The target is the YchJ family metal-binding protein of Limnobaculum zhutongyuii.

Target sequence: MPVIYRARLHIAHSFEHTQWLGLNIVATTEQGNESYVEFVAKYLDTQTQQQHSLHERSHFIKLHGSWYYTSGIKPQVGRNELCPCGSMKKYKKCCGK

Starting minibinder sequence: MKNLKVYYIDANGNKKVVDVTESTSDEEIKNYMREMYLDLRRYKRKYKNDPKKYERIKRFYMAIIAALDAILLKRGVTDFEDVLQ

Predicted starting complex, target first:
């Protein structure tokens, strides 16, 4: 079964030359006052018709009961690995183009 | 992550808060996501001549939106018609 791709977040933003195509939560971890959320957001530039992805492993710290975004990195993905967006395509043929 | 409290500045300069606890409804969480997605549109216009600044704001906004989506997933909300109407 392919990873369920969540396309529920893409409709209202197309007007500004960006149409969000979907958001996939790849993994979450939480340990004490630290947490990571890894995601892939896919979107379409409606002027050029180019598809793009934003792949990030975001880091959060809990301070005084509030989670604060501190940083994000672009995770390394092998070119022949399955794409983290959930498409079941190789990375080099999907988000890694 | 089962909760989230994050302060941010919207494109109009207003201080906003995302305040999610275990008692916050799924619809309230979706509304936070919708509001931030819509406000990204305003920031894109505001920083049309400074794309690096817009990209930093987009990364921040998308990280918060992803955290909210992760909370919904943990609650078993895996598919909803849309975050936007």
């Amino acid at each position: 079964m392919p990873v369920i791709y969540r396309a529920r977040l893409h409709i209202a933003h197309s007007f500004e030359h960006t149409q969000w195509l979907g958001l996939n939560i790849v993994a979450t971890t939480e340990q004490g006052n630290e947490s990571y959320v890894e995601f892939v957001a896919k979107y379409l530039d409606t002027q050029t018709q180019q598809q793009h992805s934003l792949h990030e492993r975001s880091h959060f710290i809990k301070l005084h009961g509030s989670w604060y975004y501190t940083s994000g990195i672009k995770p390394q993905v092998g070119r022949n690995e399955l794409c983290p967006c959930g498409s079941m395509k190789k990375y080099k043929k999907c988000c890694g183009k | 992550m089962k909760n989230l409290k994050v302060y941010y500045i919207d494109a109009n300069g207003n201080k906003k808060v995302v305040d999610v606890t275990e008692s916050t409804s799924d619809e309230e969480i979706k509304n936070y996501m919708r509001e931030m997605y819509l406000d990204l549109r305003r920031y894109k216009r505001k920083y049309k001549n400074d794309p690096k600044k817009y990209e930093r704001i987009k990364r921040f906004y998308m990280a918060i939106i992803a955290a909210l989506d992760a909370i919904l997933l943990k609650r078993g909300v895996t598919d909803f018609e849309d975050v936007l109407q």

All structures and binding effects here are computed with a model, not measured.

## Candidate 1: N3D

If the binder's N3D variant were made, would it lose grip on the target?

Prediction: Yes, its grip would loosen greatly. N3, on the binder's first strand, only grazes target W67, yet with aspartate there the model finds no reliable binding arrangement. So faint a contact does not explain the loss.

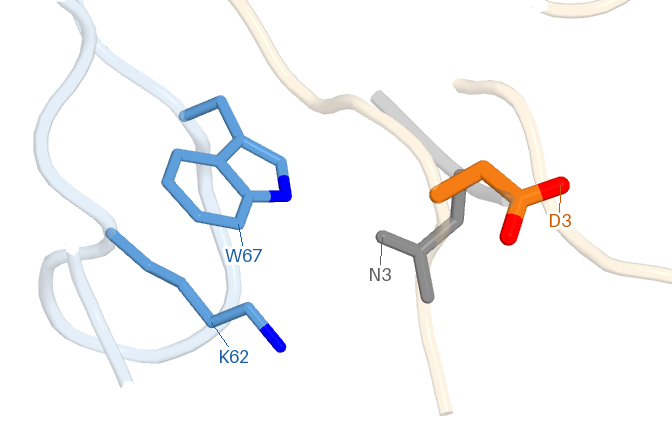
N3D overlaid on the earlier pose, with the old side chain gray, the new one orange, and target K62 and W67 blue. Here and below, any dashes link polar atoms that lie close in one sampled model; a bond that most other predictions lack is treated as absent in the text.

## Candidate 2: M62W

Could M62W give the binder a tighter hold on the target?

Prediction: No, a much looser hold. M62, on the second helix, nestles against target W20, F39 and L54. The variant cannot be placed confidently, which suggests that a rigid indole is too bulky for a space that flexible methionine fits.

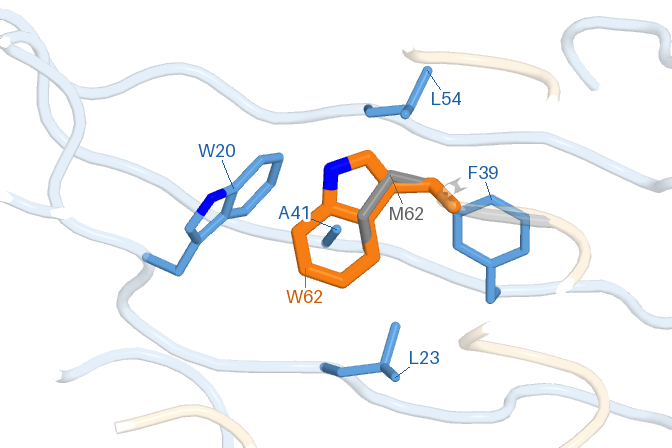
M62W overlaid on the earlier pose, with target W20, F39 and L54.

## Candidate 3: A66I

What does A66I mean for target engagement?

Prediction: Probably far weaker engagement. A66, one turn along that helix, rests against target F39. Isoleucine leaves the binding arrangement uncertain, perhaps because there is room for little more than a methyl group.

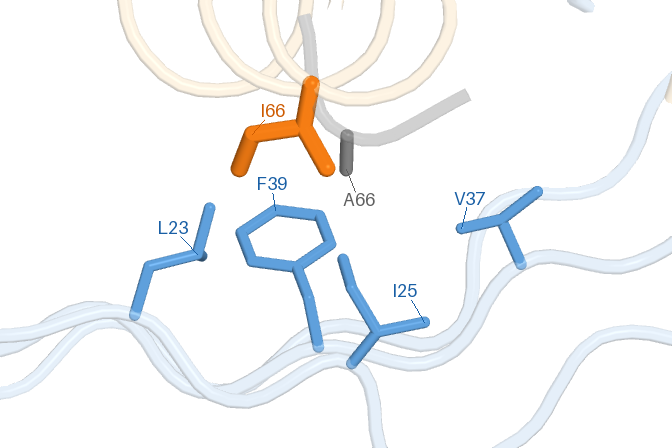
A66I with target L23, I25, V37 and F39.

## Candidate 4: K58E

Would a K58E variant lose grip on the target?

Prediction: Yes, its grip would loosen sharply. K58, on the second helix, lies against target W20 and hydrogen-bonds to target Y43. No convincing complex emerges with glutamate, whose shorter, negatively charged side chain may suit this aromatic patch poorly.

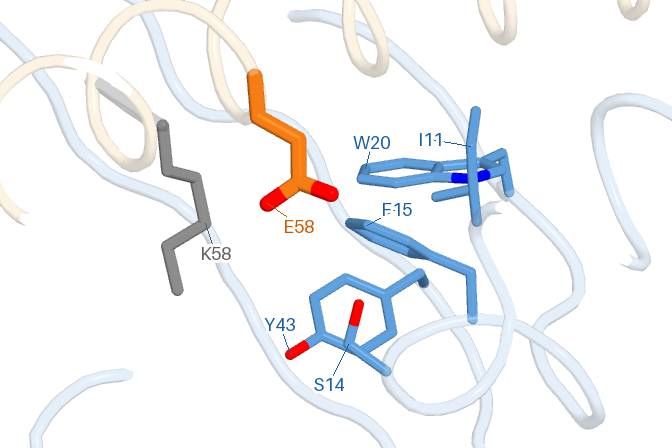
K58E with target F15, W20 and Y43.

## Candidate 5: V77W

Could V77W tighten the binder's hold?

Prediction: No, the hold stays similar. V77, in a loop after the second helix, hydrogen-bonds through its backbone to target R6. Tryptophan makes no lasting contact, and the salt bridge from binder D69 to target R6 also goes, so neither link seems essential.

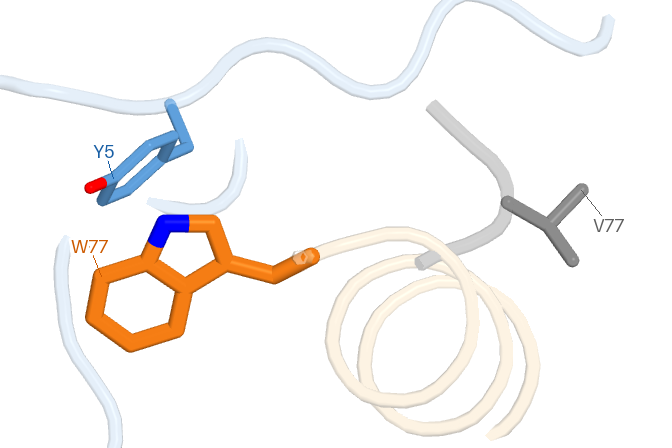
V77W near target Y5, with the old binder overlaid on the new pose.

## Candidate 6: I64K

How would I64K affect target engagement?

Prediction: Probably much weaker engagement. I64, on the second helix, makes a hydrophobic contact with target F60. With lysine the model cannot settle on a complex, plausibly because burying a charge there is costly.

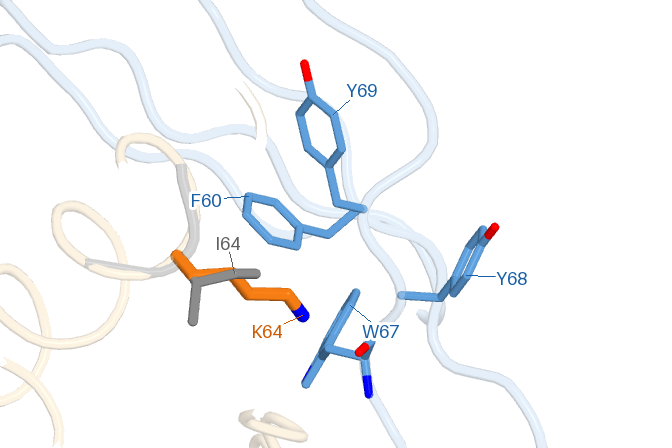
I64K overlaid on the earlier pose, with target F60, W67 and Y69.

## Candidate 7: V83Y

If the V83Y variant were made, would it lose grip?

Prediction: Yes, its grip would loosen greatly. V83, in the binder's tail, forms a backbone-to-backbone hydrogen bond with target R8 and touches target L9. The variant has no dependable placement; the large ring may keep the tail from lying against the target.

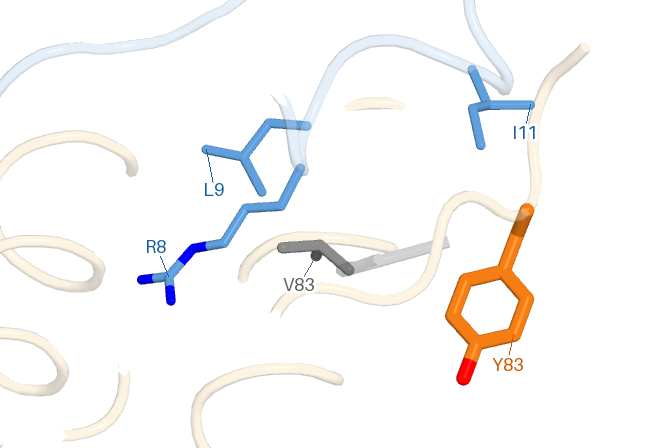
V83Y overlaid on the earlier pose, with target R8, L9 and I11.

## Candidate 8: D69Q

Could D69Q give the binder a tighter hold?

Prediction: Yes, a far tighter hold, and this candidate replaces the starting design as the running best. D69, on the second helix, forms salt bridges with target R6 and R8 while touching target L23 and I25. Glutamine gives up the bridges, keeps the packing and hydrogen-bonds to the backbone of target L23. A longer, neutral amide probably suits this partly hydrophobic spot better than a carboxylate.

The binder also shifts, so the gain may be spread out. Its R59 now meets target L54, its M62 reaches target L23, and its R41 moves from target E16 to H17. Binder R45 loses its salt bridge to target E16, and binder L73 leaves target R6.

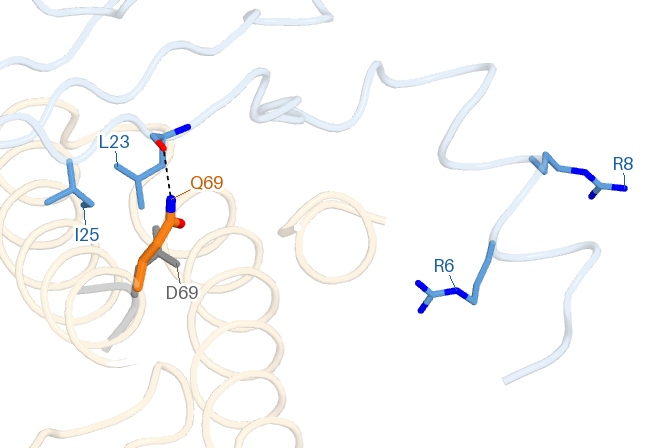
D69Q with target R6, R8, L23 and I25.

## Candidate 9: K58F

What is the consequence of adding K58F for target engagement?

Prediction: Probably little change, so K58 stays. Phenylalanine keeps the contact with target W20 and trades the hydrogen bond to target Y43 for packing against Y43 and L54. Taken with K58E, this suggests that nonpolar contact matters more here than positive charge.

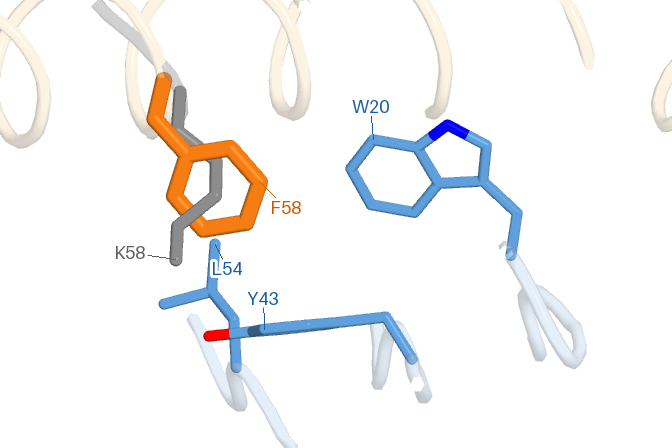
K58F with target W20, Y43 and L54.

## Candidate 10: A63H

Would an A63H variant lose grip on the target?

Prediction: Yes, its grip would loosen. A63, on the second helix, touches target Y69. Histidine also reaches target F39, E56, S58 and G72, hydrogen-bonding to E56 and S58, while the binder's first strand rearranges its contacts. The new bonds may not repay the cost of fitting a polar ring into close quarters.

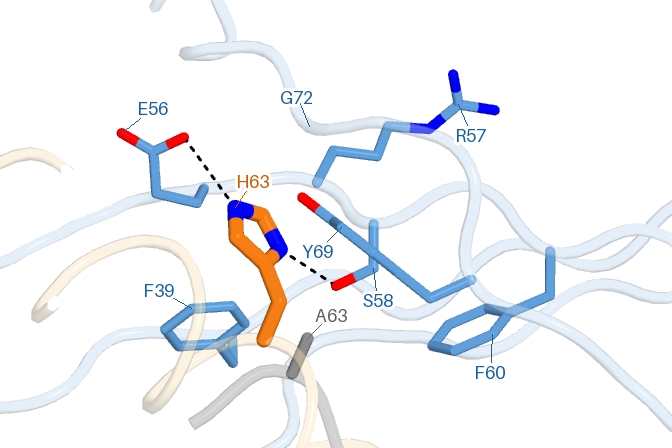
A63H with target F39, E56, S58, Y69 and G72.

## Candidate 11: K2H

Could K2H strengthen the hold on the target?

Prediction: No, the hold stays similar. K2, in the binder's opening loop, only brushes target E30, and histidine finds no consistent partner. This side chain appears to contribute little.

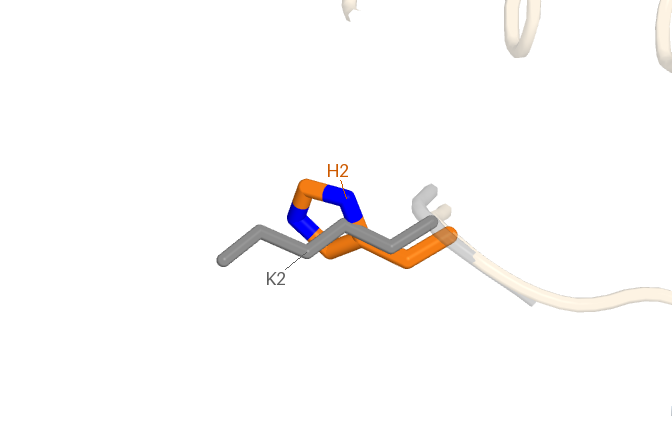
K2H, with no target residue near enough to draw.

## Candidate 12: A63I

What would A63I do to target engagement?

Prediction: Probably weaken it greatly. Isoleucine keeps alanine's contact with target Y69 and adds target F39 and E56. As with histidine, binder L4 gains target F60 while binder V6 loses target W67. Extra contacts again bring no benefit, perhaps because a branched side chain keeps the helix from seating well.

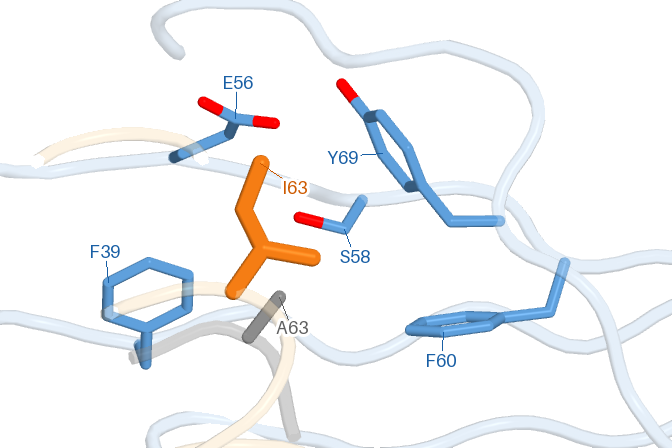
A63I with target F39, E56 and Y69.

## Candidate 13: M1Y

If the M1Y variant were made, would its grip slip?

Prediction: No, its grip stays about the same. At the binder's tip, M1 lies against target F60 and W67, and its backbone hydrogen-bonds to target E30. Tyrosine instead touches target S35 and V37 and hydrogen-bonds to S35. The exchange looks even, and M1 stays.

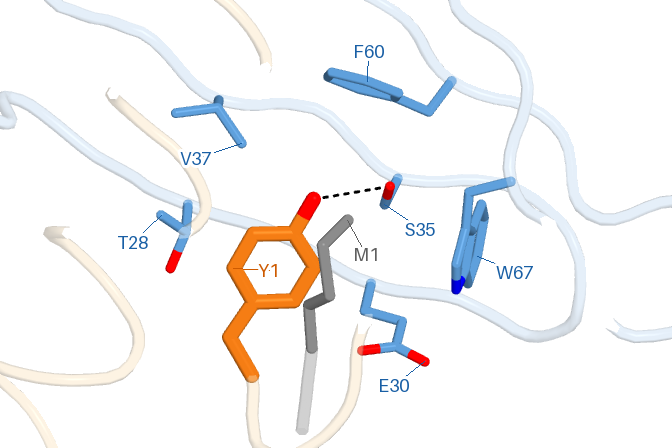
M1Y with target E30, S35, V37, F60 and W67.

## Candidate 14: A66Y

Could A66Y give the binder a firmer hold?

Prediction: No, a far looser hold. In the running best, A66 fits against target L23 and F39. Tyrosine, like isoleucine earlier, yields no trustworthy complex, reinforcing the inference that this position needs a small residue.

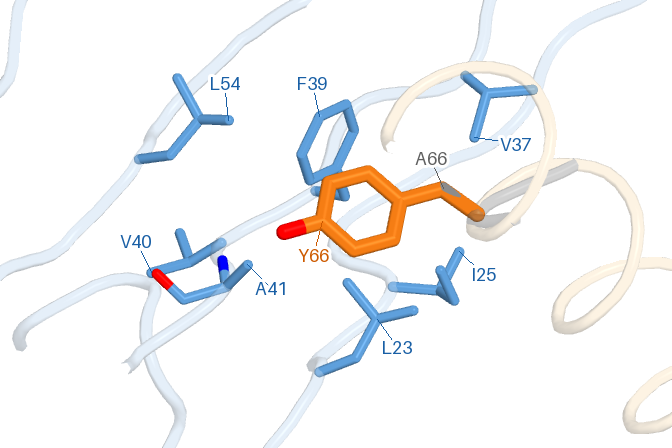
A66Y overlaid on the earlier pose, with target L23, I25 and F39.

## Candidate 15: A63E

How would target engagement respond to A63E?

Prediction: Probably far weaker engagement. Alanine sits against target Y69, whereas the glutamate variant cannot be positioned with confidence. Repulsion from nearby target E56 may contribute, but all three replacements at this position are larger than alanine, pointing to limited room.

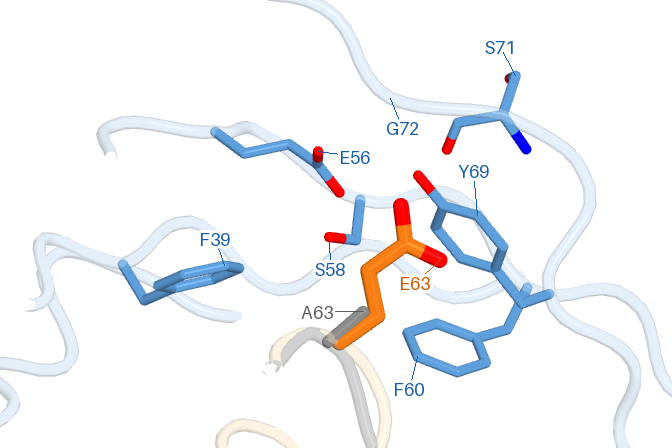
A63E overlaid on the earlier pose, with target F39, E56 and Y69.

## Candidate 16: L4I

Would an L4I variant lose grip?

Prediction: No, its grip stays much the same, and L4 is retained. Either side chain on the first strand contacts target W67, as one might expect of similar hydrophobic residues. Binder V6 loses touch with that tryptophan at no apparent cost.

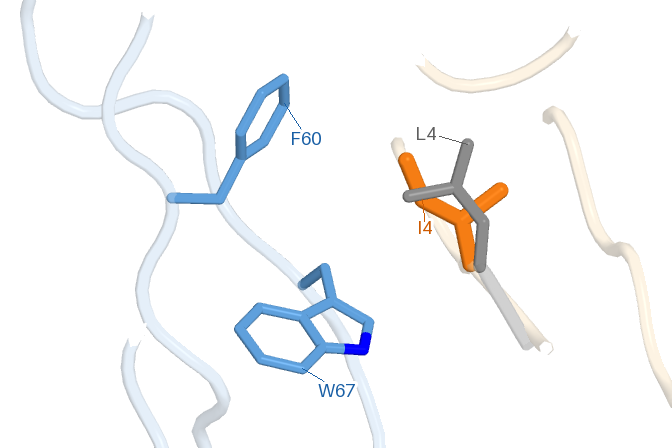
L4I with target F60 and W67.

## Candidate 17: V6A

Could V6A give the binder a tighter hold on the target?

Prediction: Yes, a tighter hold, making this the running best. V6, on the first strand, leans on target W67, while alanine has no persistent target contact. Elsewhere, binder L4 gains target F60, binder K5 gains target Y68, and binder K44 swaps a hydrogen bond to target T18 for contact with target H17. The benefit is probably indirect, with the smaller side chain letting its neighbours settle.

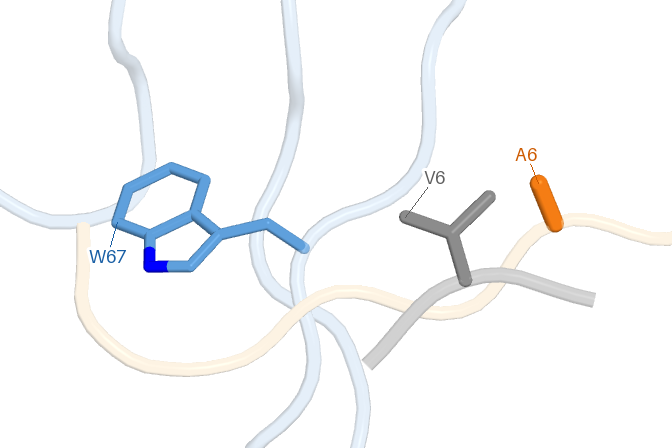
V6A with target W67.

## What the target favors

The best design overall is V6A/D69Q, predicted to bind far better than the starting design.

Final sequence: MKNLKAYYIDANGNKKVVDVTESTSDEEIKNYMREMYLDLRRYKRKYKNDPKKYERIKRFYMAIIAALQAILLKRGVTDFEDVLQ

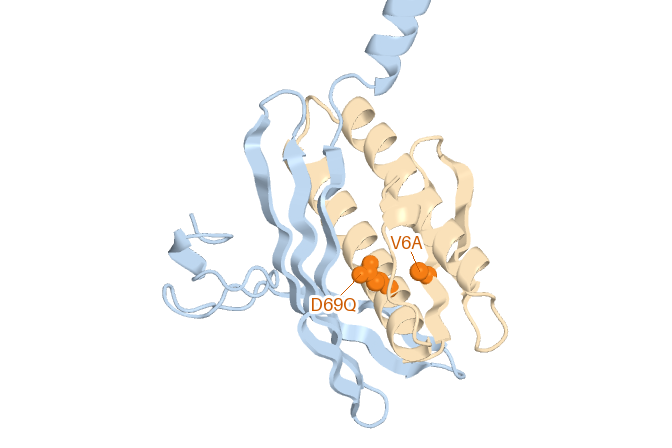
The final complex, with the target pale blue, the binder pale orange and the V6A/D69Q side chains as orange spheres.

The predictions favor a binder whose second helix lies close against the target's hydrophobic strands. Flexible M62 fits among target W20, L23, F39 and L54, while alanine is preferred at binder position 63, facing target Y69, and at 66, facing target L23 and F39. Hydrophobic binder F60 and I64 also cover target Y69. Binder position 69 does better with glutamine bonding to the target L23 backbone than with a salt-bridging aspartate, and position 58 accepts lysine or phenylalanine beside target W20.

Around this core, binder Y37 and L40 on the first helix also meet target W20, and binder K5 pairs its backbone with that of target W67. On that first strand, the model accepts leucine or isoleucine at position 4 and prefers alanine to valine at 6.

The predictions argue against added bulk at binder positions 62, 63, 66 and 83, aspartate at 3, glutamate at 58 and lysine at 64. They favor a close fit over simply making more contacts.